Scientist: The target is flavodoxin/nitric oxide synthase, possibly a single domain of it.

Target sequence: MKTLIIYDSVFGNTEKVAKAISKAFAKEVEIAKVSEVKIEQLCGLNLLIVGSPTRAFRPTKELTAFLREIPENSLKKVRIAAFDTRVDVKELNNKLLTNMVKFLGYAAKPIANLLSQKGGKQVIDPEGFIVLGEKGPLKEGEVERVKTWVENIKSKLL

Starting binder sequence: QLTAAEELEAALDELLDFMQPKMPEKVEKFRRRLQEIRNGGYSPDESKELFIAAYGDFADEDEDDVDEQIWEYARQ

Backbone model:
């Protein structure tokens, strides 16, 4: 099983989640920031995991651009999973932001859609990990949720 | 009863009013695109998808500034 984790991170929270995912896989896993990744690293993968902070209700511009450059059908033998970090906007009691989330969503779903457009097969639904503010920290318990999420991914690969 | 496109448009209008002082030319440009979609005779579902796509272009052009303004709005 060869796994690659690609992430972008602005304040370090998404990086923490990506590193926790890598630790939970332990072996046959590589991790790279989007700024350091090359298209050639996508060759021979069984699993591609991609994550971004949610910024302006979207993945980062740099990550989106990289995903769009992935060649058509190059992921058709690759399983994919997407994650984001997010403030849970509904808990802010802000009607505008709640409505914006209703229509625009968070970053993980657009990531999963882009990967699927390049031929990837979703292994698990996109997942969000909660930060308590724009700059963090991660909500208590989120690292444990990452471990559970990875175990769910592994079970779907069997 | 508002359609999904009308609800999205109303939310965007309020956000853009808040952003106007910081980025007046960018907001004006985006409002013109929303007006073109509004006047294009699209179904409600088509309008919603076109508004979402237009928002994506707007946000990607100045991601840091747009994100900052969203959080400034949330803090008031």
């Amino acid at each position: 099983m060869k796994t690659l984790i690609i992430y972008d991170s602005v304040f370090g929270n998404t990086e923490k989640v990506a590193k926790a995912i890598s630790k939970a896989f332990a072996k046959e896993v590589e991790i790279a920031k989007v700024s350091e990744v090359k298209i050639e690293q996508l060759c021979g993968l069984n699993l591609l995991i991609v994550g971004s902070p949610t910024r302006a209700f979207r993945p980062t511009k740099e990550l989106t651009a990289f995903l769009r450059e992935i060649p058509e059908n190059s992921l058709k033998k690759v399983r994919i999973a997407a994650f984001d970090t997010r403030v849970d906007v509904k808990e802010l009691n802000n009607k505008l932001l709640t409505n914006m989330v209703k229509f625009l969503g968070y970053a993980a779903k657009p990531i999963a859609n882009l990967l699927s457009q390049k031929g990837g097969k979703q292994v698990i639904d996109p997942e969000g990990f909660i930060v308590l503010g724009e700059k963090g920290p991660l909500k208590e318990g989120e690292v444990e949720r990452v471990k559970t999420w990875v175990e769910n991914i592994k079970s779907k690969l069997l | 009863q508002l359609t999904a496109a009308e609800e999205l448009e109303a939310a965007l209008d309020e956000l853009l009013d808040f952003m106007q002082p910081k980025m007046p030319e960018k907001v004006e440009k985006f409002r013109r695109r929303l007006q073109e979609i509004r006047n294009g005779g699209y179904s409600p579902d088509e309008s919603k998808e076109l508004f979402i796509a237009a928002y994506g272009d707007f946000a990607d052009e100045d991601e840091d500034d747009v994100d900052e303004q969203i959080w400034e709005y949330a803090r008031q």

All structures and binding outcomes here are predictions from modeled complexes, not measurements.

Would E14→Y with L15→E, both in binder helix 1, disrupt binding?

Colleague: Yes, predicted binding is severely disrupted. Both original residues rest against target L96, but the mutant cannot be placed reliably, so its contacts are unknown. A charge replacing leucine beside a hydrophobic surface is a plausible cause, though the tyrosine may contribute. The starting binder remains the working design.

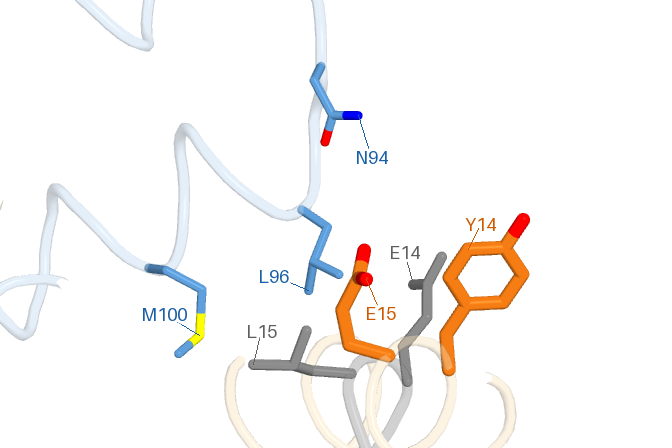
L15→E and E14→Y are laid onto the earlier pose near target N94, L96 and M100, with old side chains gray, new ones orange and target residues blue. These views use one predicted model apiece and draw its polar contacts as dashes; a bond that most other predictions lack is treated as absent in the text.

Scientist: What happens to binding when the binder carries P21→E in helix 1 and D67→E in helix 4?

Colleague: Predicted binding stays level, so neither is kept. Binder position 21 makes no lasting target contact either way. Like the aspartate, E67 touches target R55, hydrogen-bonds to the A56 backbone and sits near the negatively charged E134. The salt bridges from binder 67 to target R55 and binder D60 to target R58 disappear, while binder A4 gains contact with target F103.

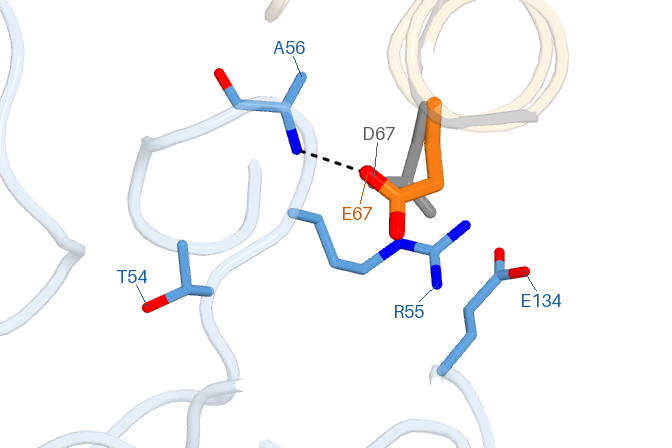
D67→E is shown with target R55, A56 and E134.

Scientist: Do E14→D in helix 1 and D60→N in helix 3 give better predicted affinity than the working design has?

Colleague: No, computed affinity is about equal, and both are dropped. The shorter D14 leaves target L96. N60 trades the salt bridge with target R58 for a hydrogen bond to the P59 backbone and contact with K61. Binder E7 also loses its bridge to target K102, which suggests these charge pairs are replaceable.

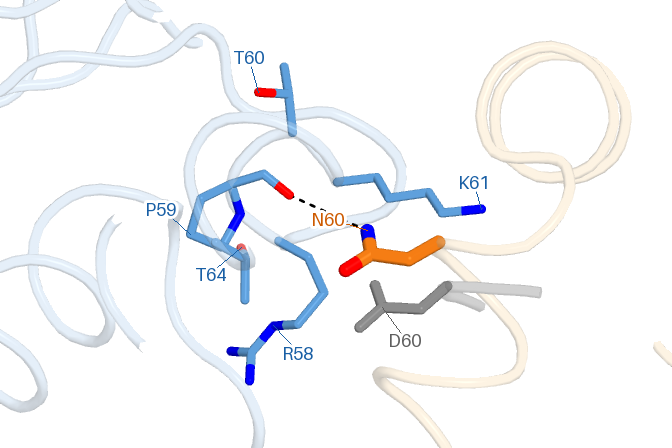
D60→N is shown with target R58, P59 and K61.

Scientist: Is L15→F in helix 1, with Y73→L in helix 4, likely to harm binding?

Colleague: No, the pair is predicted to be beneficial, and this mutant becomes the working design. Binder position 15 shifts from target L96 to M100. Where Y73 touched only target L96, L73 nestles against L96 and L97, and a backbone hydrogen bond forms with N94. Binder I70 also reaches target L97, and binder E63 gains a salt bridge to target R55. A better hydrophobic fit may explain the gain, but neither substitution can be credited alone.

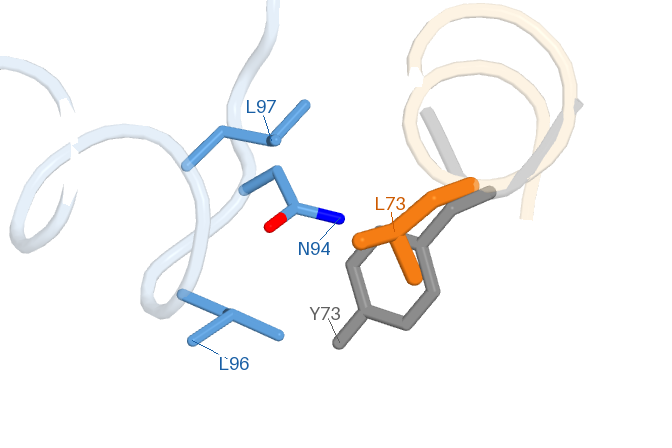
Y73→L is shown with target N94, L96 and L97.

Scientist: If the binder carried L8→I in helix 1 and V66→F in helix 4, would modeled binding get stronger?

Colleague: No, it is predicted to weaken, so the working design stands. I8 still meets target F103, and F66 still meets target A56. Elsewhere, binder E7, I70 and W71 lose contact with target K102, L97 and L92, respectively. Altered branching at 8 or added bulk at 66 may shift how the helices sit.

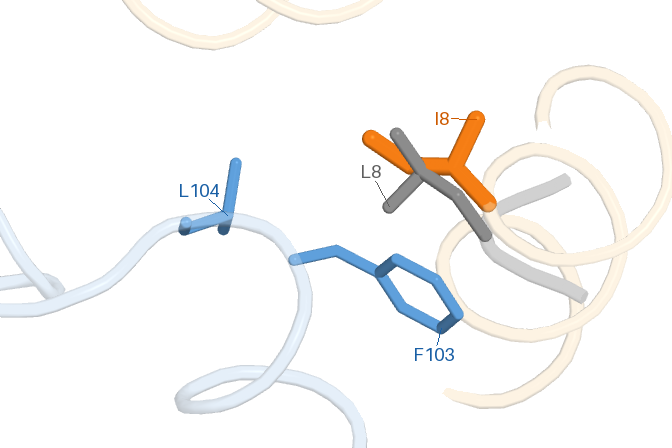
L8→I is shown with target F103 and L104.

Scientist: Is the mutant with D64→H and A74→L, both in helix 4, expected to keep, gain or lose binding?

Colleague: It is expected to lose some binding and is set aside. L74 presses against target L92 and L97, which alanine only grazed. However, H64 gives up the salt bridge to target R55, and binder E63 and D60 lose theirs to target R55 and R58. Those losses may outweigh the new packing, or the leucine may be too bulky.

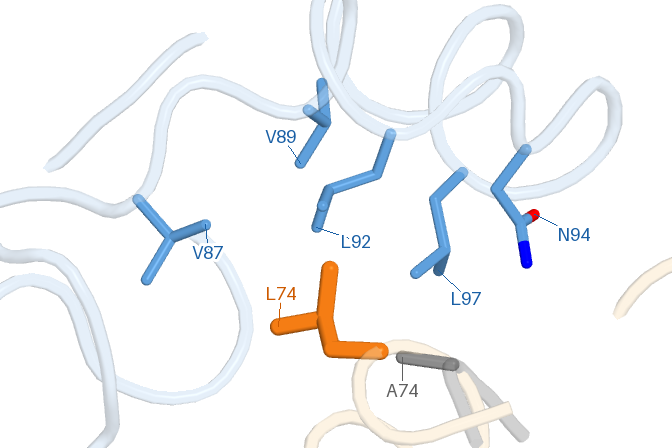
A74→L is shown with target L92, N94 and L97.

Scientist: Would E7→L with F15→K, both in helix 1, disrupt binding?

Colleague: Yes, modeled binding is badly disrupted, and neither is kept. L7 retains contact with target F103 but cannot form the salt bridge to K102. K15 still lies against target M100, bringing a charge to a nonpolar contact. The lysine seems the likelier cause, since an earlier mutant loses the K102 bridge without a net predicted cost.

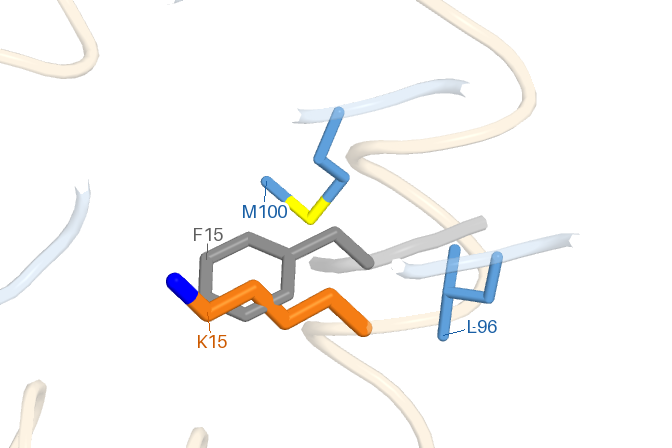
F15→K is shown with target L96 and M100.

Scientist: What happens to binding with A11→K in helix 1 and L73→I in helix 4?

Colleague: It is predicted to stay level, leaving the working design unchanged. A11 only skims target L96, N99 and M100, whereas K11 rests against N99. I73 preserves the contacts with target L96 and L97 and the backbone hydrogen bond with N94, so either branched hydrophobic residue seems to suit that spot.

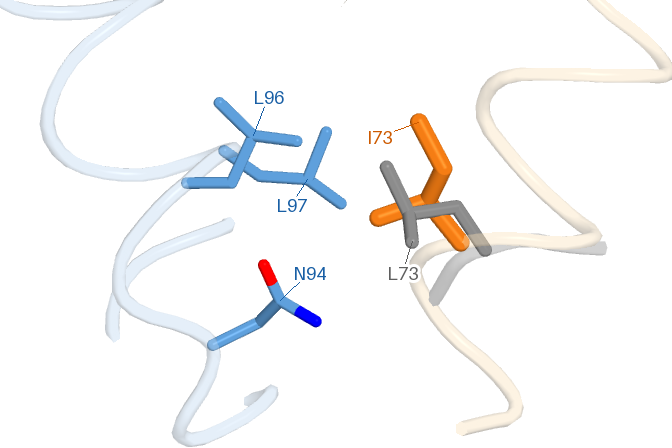
L73→I is shown with target N94, L96 and L97.

Scientist: Do D67→Q and I70→V, both in helix 4, give better predicted affinity than the working design has?

Colleague: Yes, computed affinity is better, and both join the working design. Q67 loses the salt bridge to target R55 but still touches that residue and hydrogen-bonds to the A56 backbone. Being neutral, it may relieve the repulsion from target E134 that both aspartate and glutamate face. The smaller V70 keeps contact with target F57 while releasing A56 and L97. Its share in the gain cannot be separated.

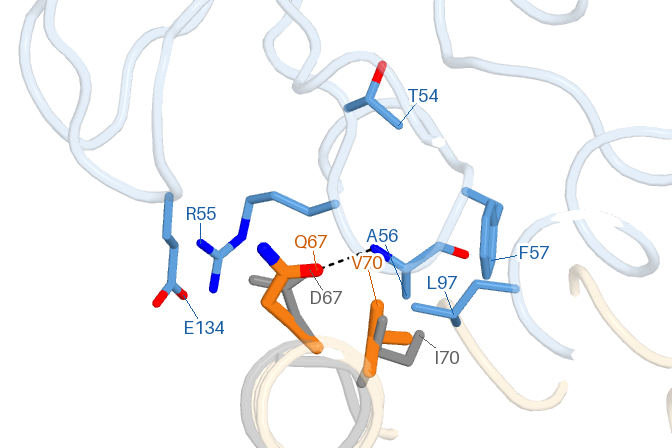
D67→Q and I70→V are shown with target R55, A56, F57, L97 and E134.

Scientist: Is A11→M with F15→Y, both in helix 1, likely to be harmful?

Colleague: Yes, it is predicted to be very harmful and is discarded. No dependable bound arrangement emerges, so any explanation is inference. Binder F15 lies against target M100, where a tyrosine hydroxyl might be buried without a partner. Methionine could also crowd binder position 11, although the long lysine is tolerated there.

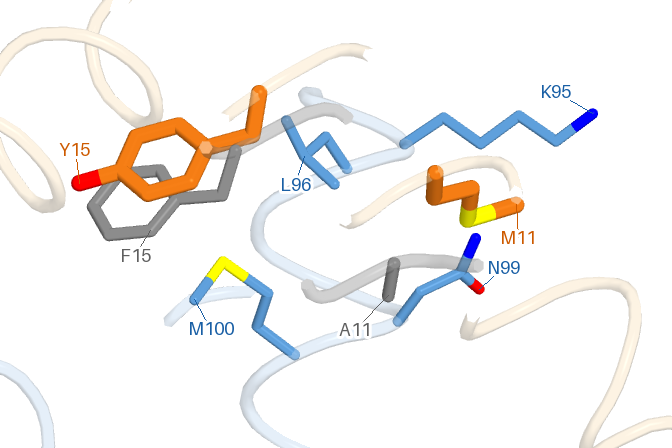
A11→M and F15→Y are laid onto the earlier pose near target L96, N99 and M100.

Scientist: If the binder carried K26→A in helix 2 and D60→E in helix 3, would modeled binding get stronger?

Colleague: No, it is predicted to stay about the same, so neither is adopted. Binder position 26 has no persistent target contact before or after. The longer E60 switches its salt bridge from target R58 to R68, apparently an even exchange.

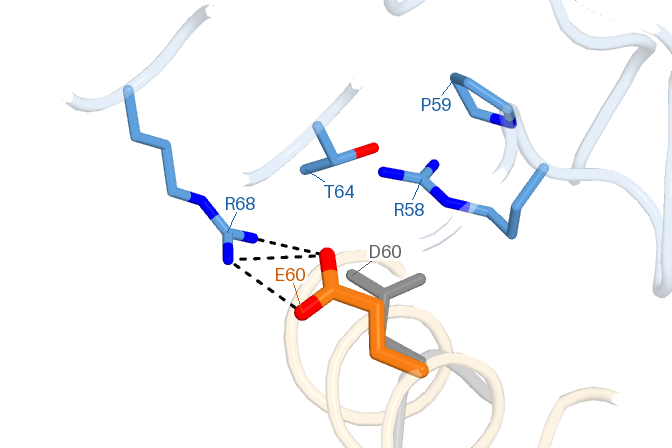
D60→E is shown with target R58, T64 and R68.

Scientist: Is D60→E paired with A4→P in helix 1 expected to keep, gain or lose binding?

Colleague: It is expected to keep it, with no change to the working design. E60 again pairs with target R68 instead of R58, and also touches K61. Proline, like alanine, only brushes target F103, and may be tolerated because it sits near the start of its helix.

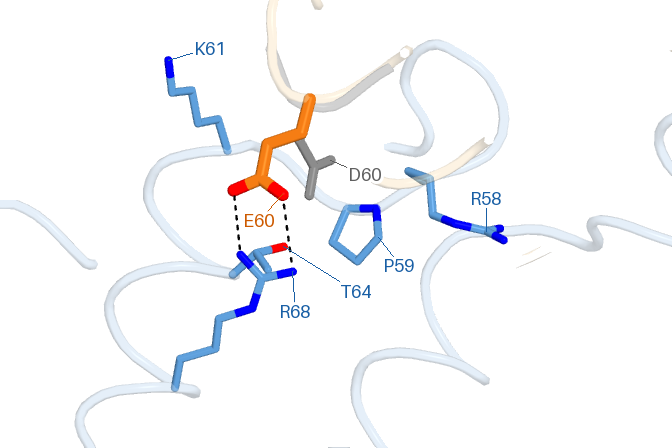
D60→E is shown with target R58, K61 and R68.

Scientist: Would D60→E with E68→R in helix 4 disrupt binding?

Colleague: No, predicted binding looks undisturbed, though neither is carried forward. E60 once more meets target K61 and R68. Binder position 68 makes no stable target contact with either charge, which probably explains why the reversal matters little.

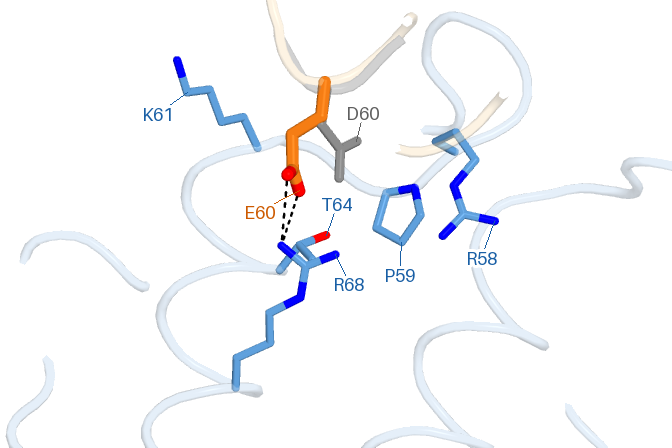
D60→E is shown among target R58, P59, K61, T64 and R68.

Scientist: What happens to binding with Y55→M and D60→A, both in helix 3?

Colleague: Predicted binding deteriorates, so the working design stays. Binder Y55 hydrogen-bonds to the target A56 backbone and lies against A56, F57, R58 and L104. Methionine touches target F57, M100 and L104 but loses that hydrogen bond. A60 loses the bridge to target R58 and, unlike asparagine or glutamate, offers no polar replacement. Either loss could matter.

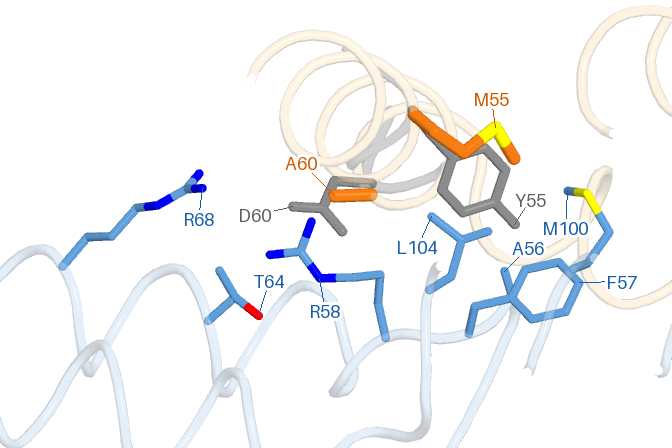
Y55→M and D60→A are shown with target A56, F57, R58, M100 and L104.

Scientist: Do F51→Y in helix 3 and W71→M in helix 4 give better predicted affinity than the working design has?

Colleague: No, computed affinity is about equal, and neither is retained. Binder position 51 has no regular target contact in either form. W71 spans target V87, L92, G133 and E134, while methionine reaches only E134. The contacts do not explain why that loss costs so little.

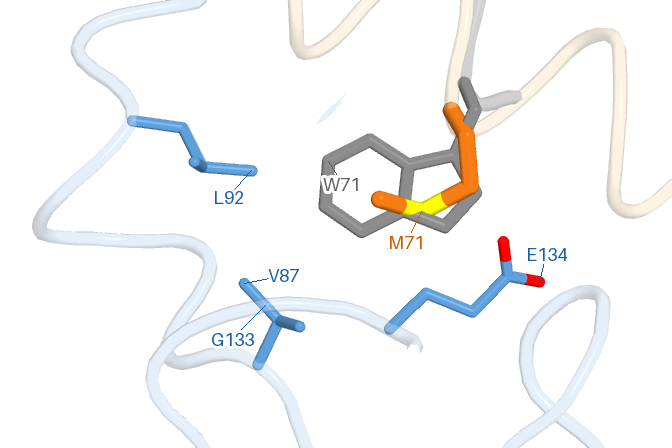
W71→M is shown with target V87, L92, G133 and E134.

Scientist: Is G56→P with D57→Q, both in helix 3, likely to harm binding?

Colleague: Yes, the predicted harm is large, and both are rejected. Binder position 56 only grazes target R58 either way, and Q57 loses a marginal contact with target R68. Yet binder D60 loses its bridge to target R58, and binder W71 and L73 part from target L92 and L97. Proline may distort the backbone beside binder Y55, with effects spreading into helix 4.

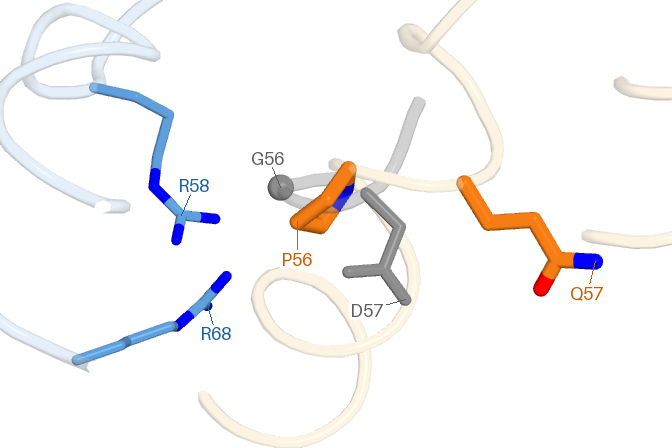
G56→P and D57→Q are shown with target R58 and R68.

Scientist: Which design comes out best overall?

Colleague: The working design carrying L15→F, D67→Q, I70→V and Y73→L. Its predicted binding is far better than the starting binder's, and its interface is modeled with confidence.

Final sequence: QLTAAEELEAALDEFLDFMQPKMPEKVEKFRRRLQEIRNGGYSPDESKELFIAAYGDFADEDEDDVQEQVWELARQ

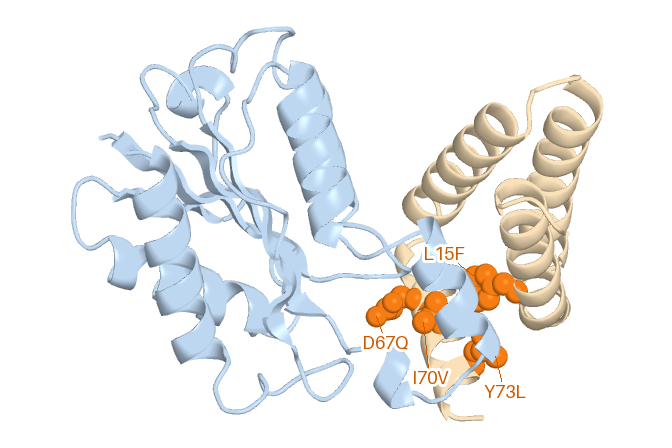
The final complex shows the target in pale blue and the binder in pale orange, with side chains that differ from the start as orange spheres.

Scientist: What does this target want from a binder?

Colleague: The substitutions come in pairs, so lessons about single positions are inferences. The predictions favor nonpolar cover for target L96, L97, M100 and F103, supplied by phenylalanine at binder position 15, leucine or isoleucine at 73 and leucine at 8.

Along the target loop from R55 to R58, they favor binder Y55 and a neutral Q67, both hydrogen-bonding to the target A56 backbone, with a compact V70 against target F57. Acidic binder residues at 63 and 64 pair with target R55. Binder position 60 accepts aspartate, glutamate or asparagine, and 71 accepts tryptophan or methionine.

In the binder, the predictions argue most strongly against a charge or hydroxyl at 15 and proline at 56. They also caution against removing the polar contacts at 55, 60 and 64, or adding bulk at 66 and 74.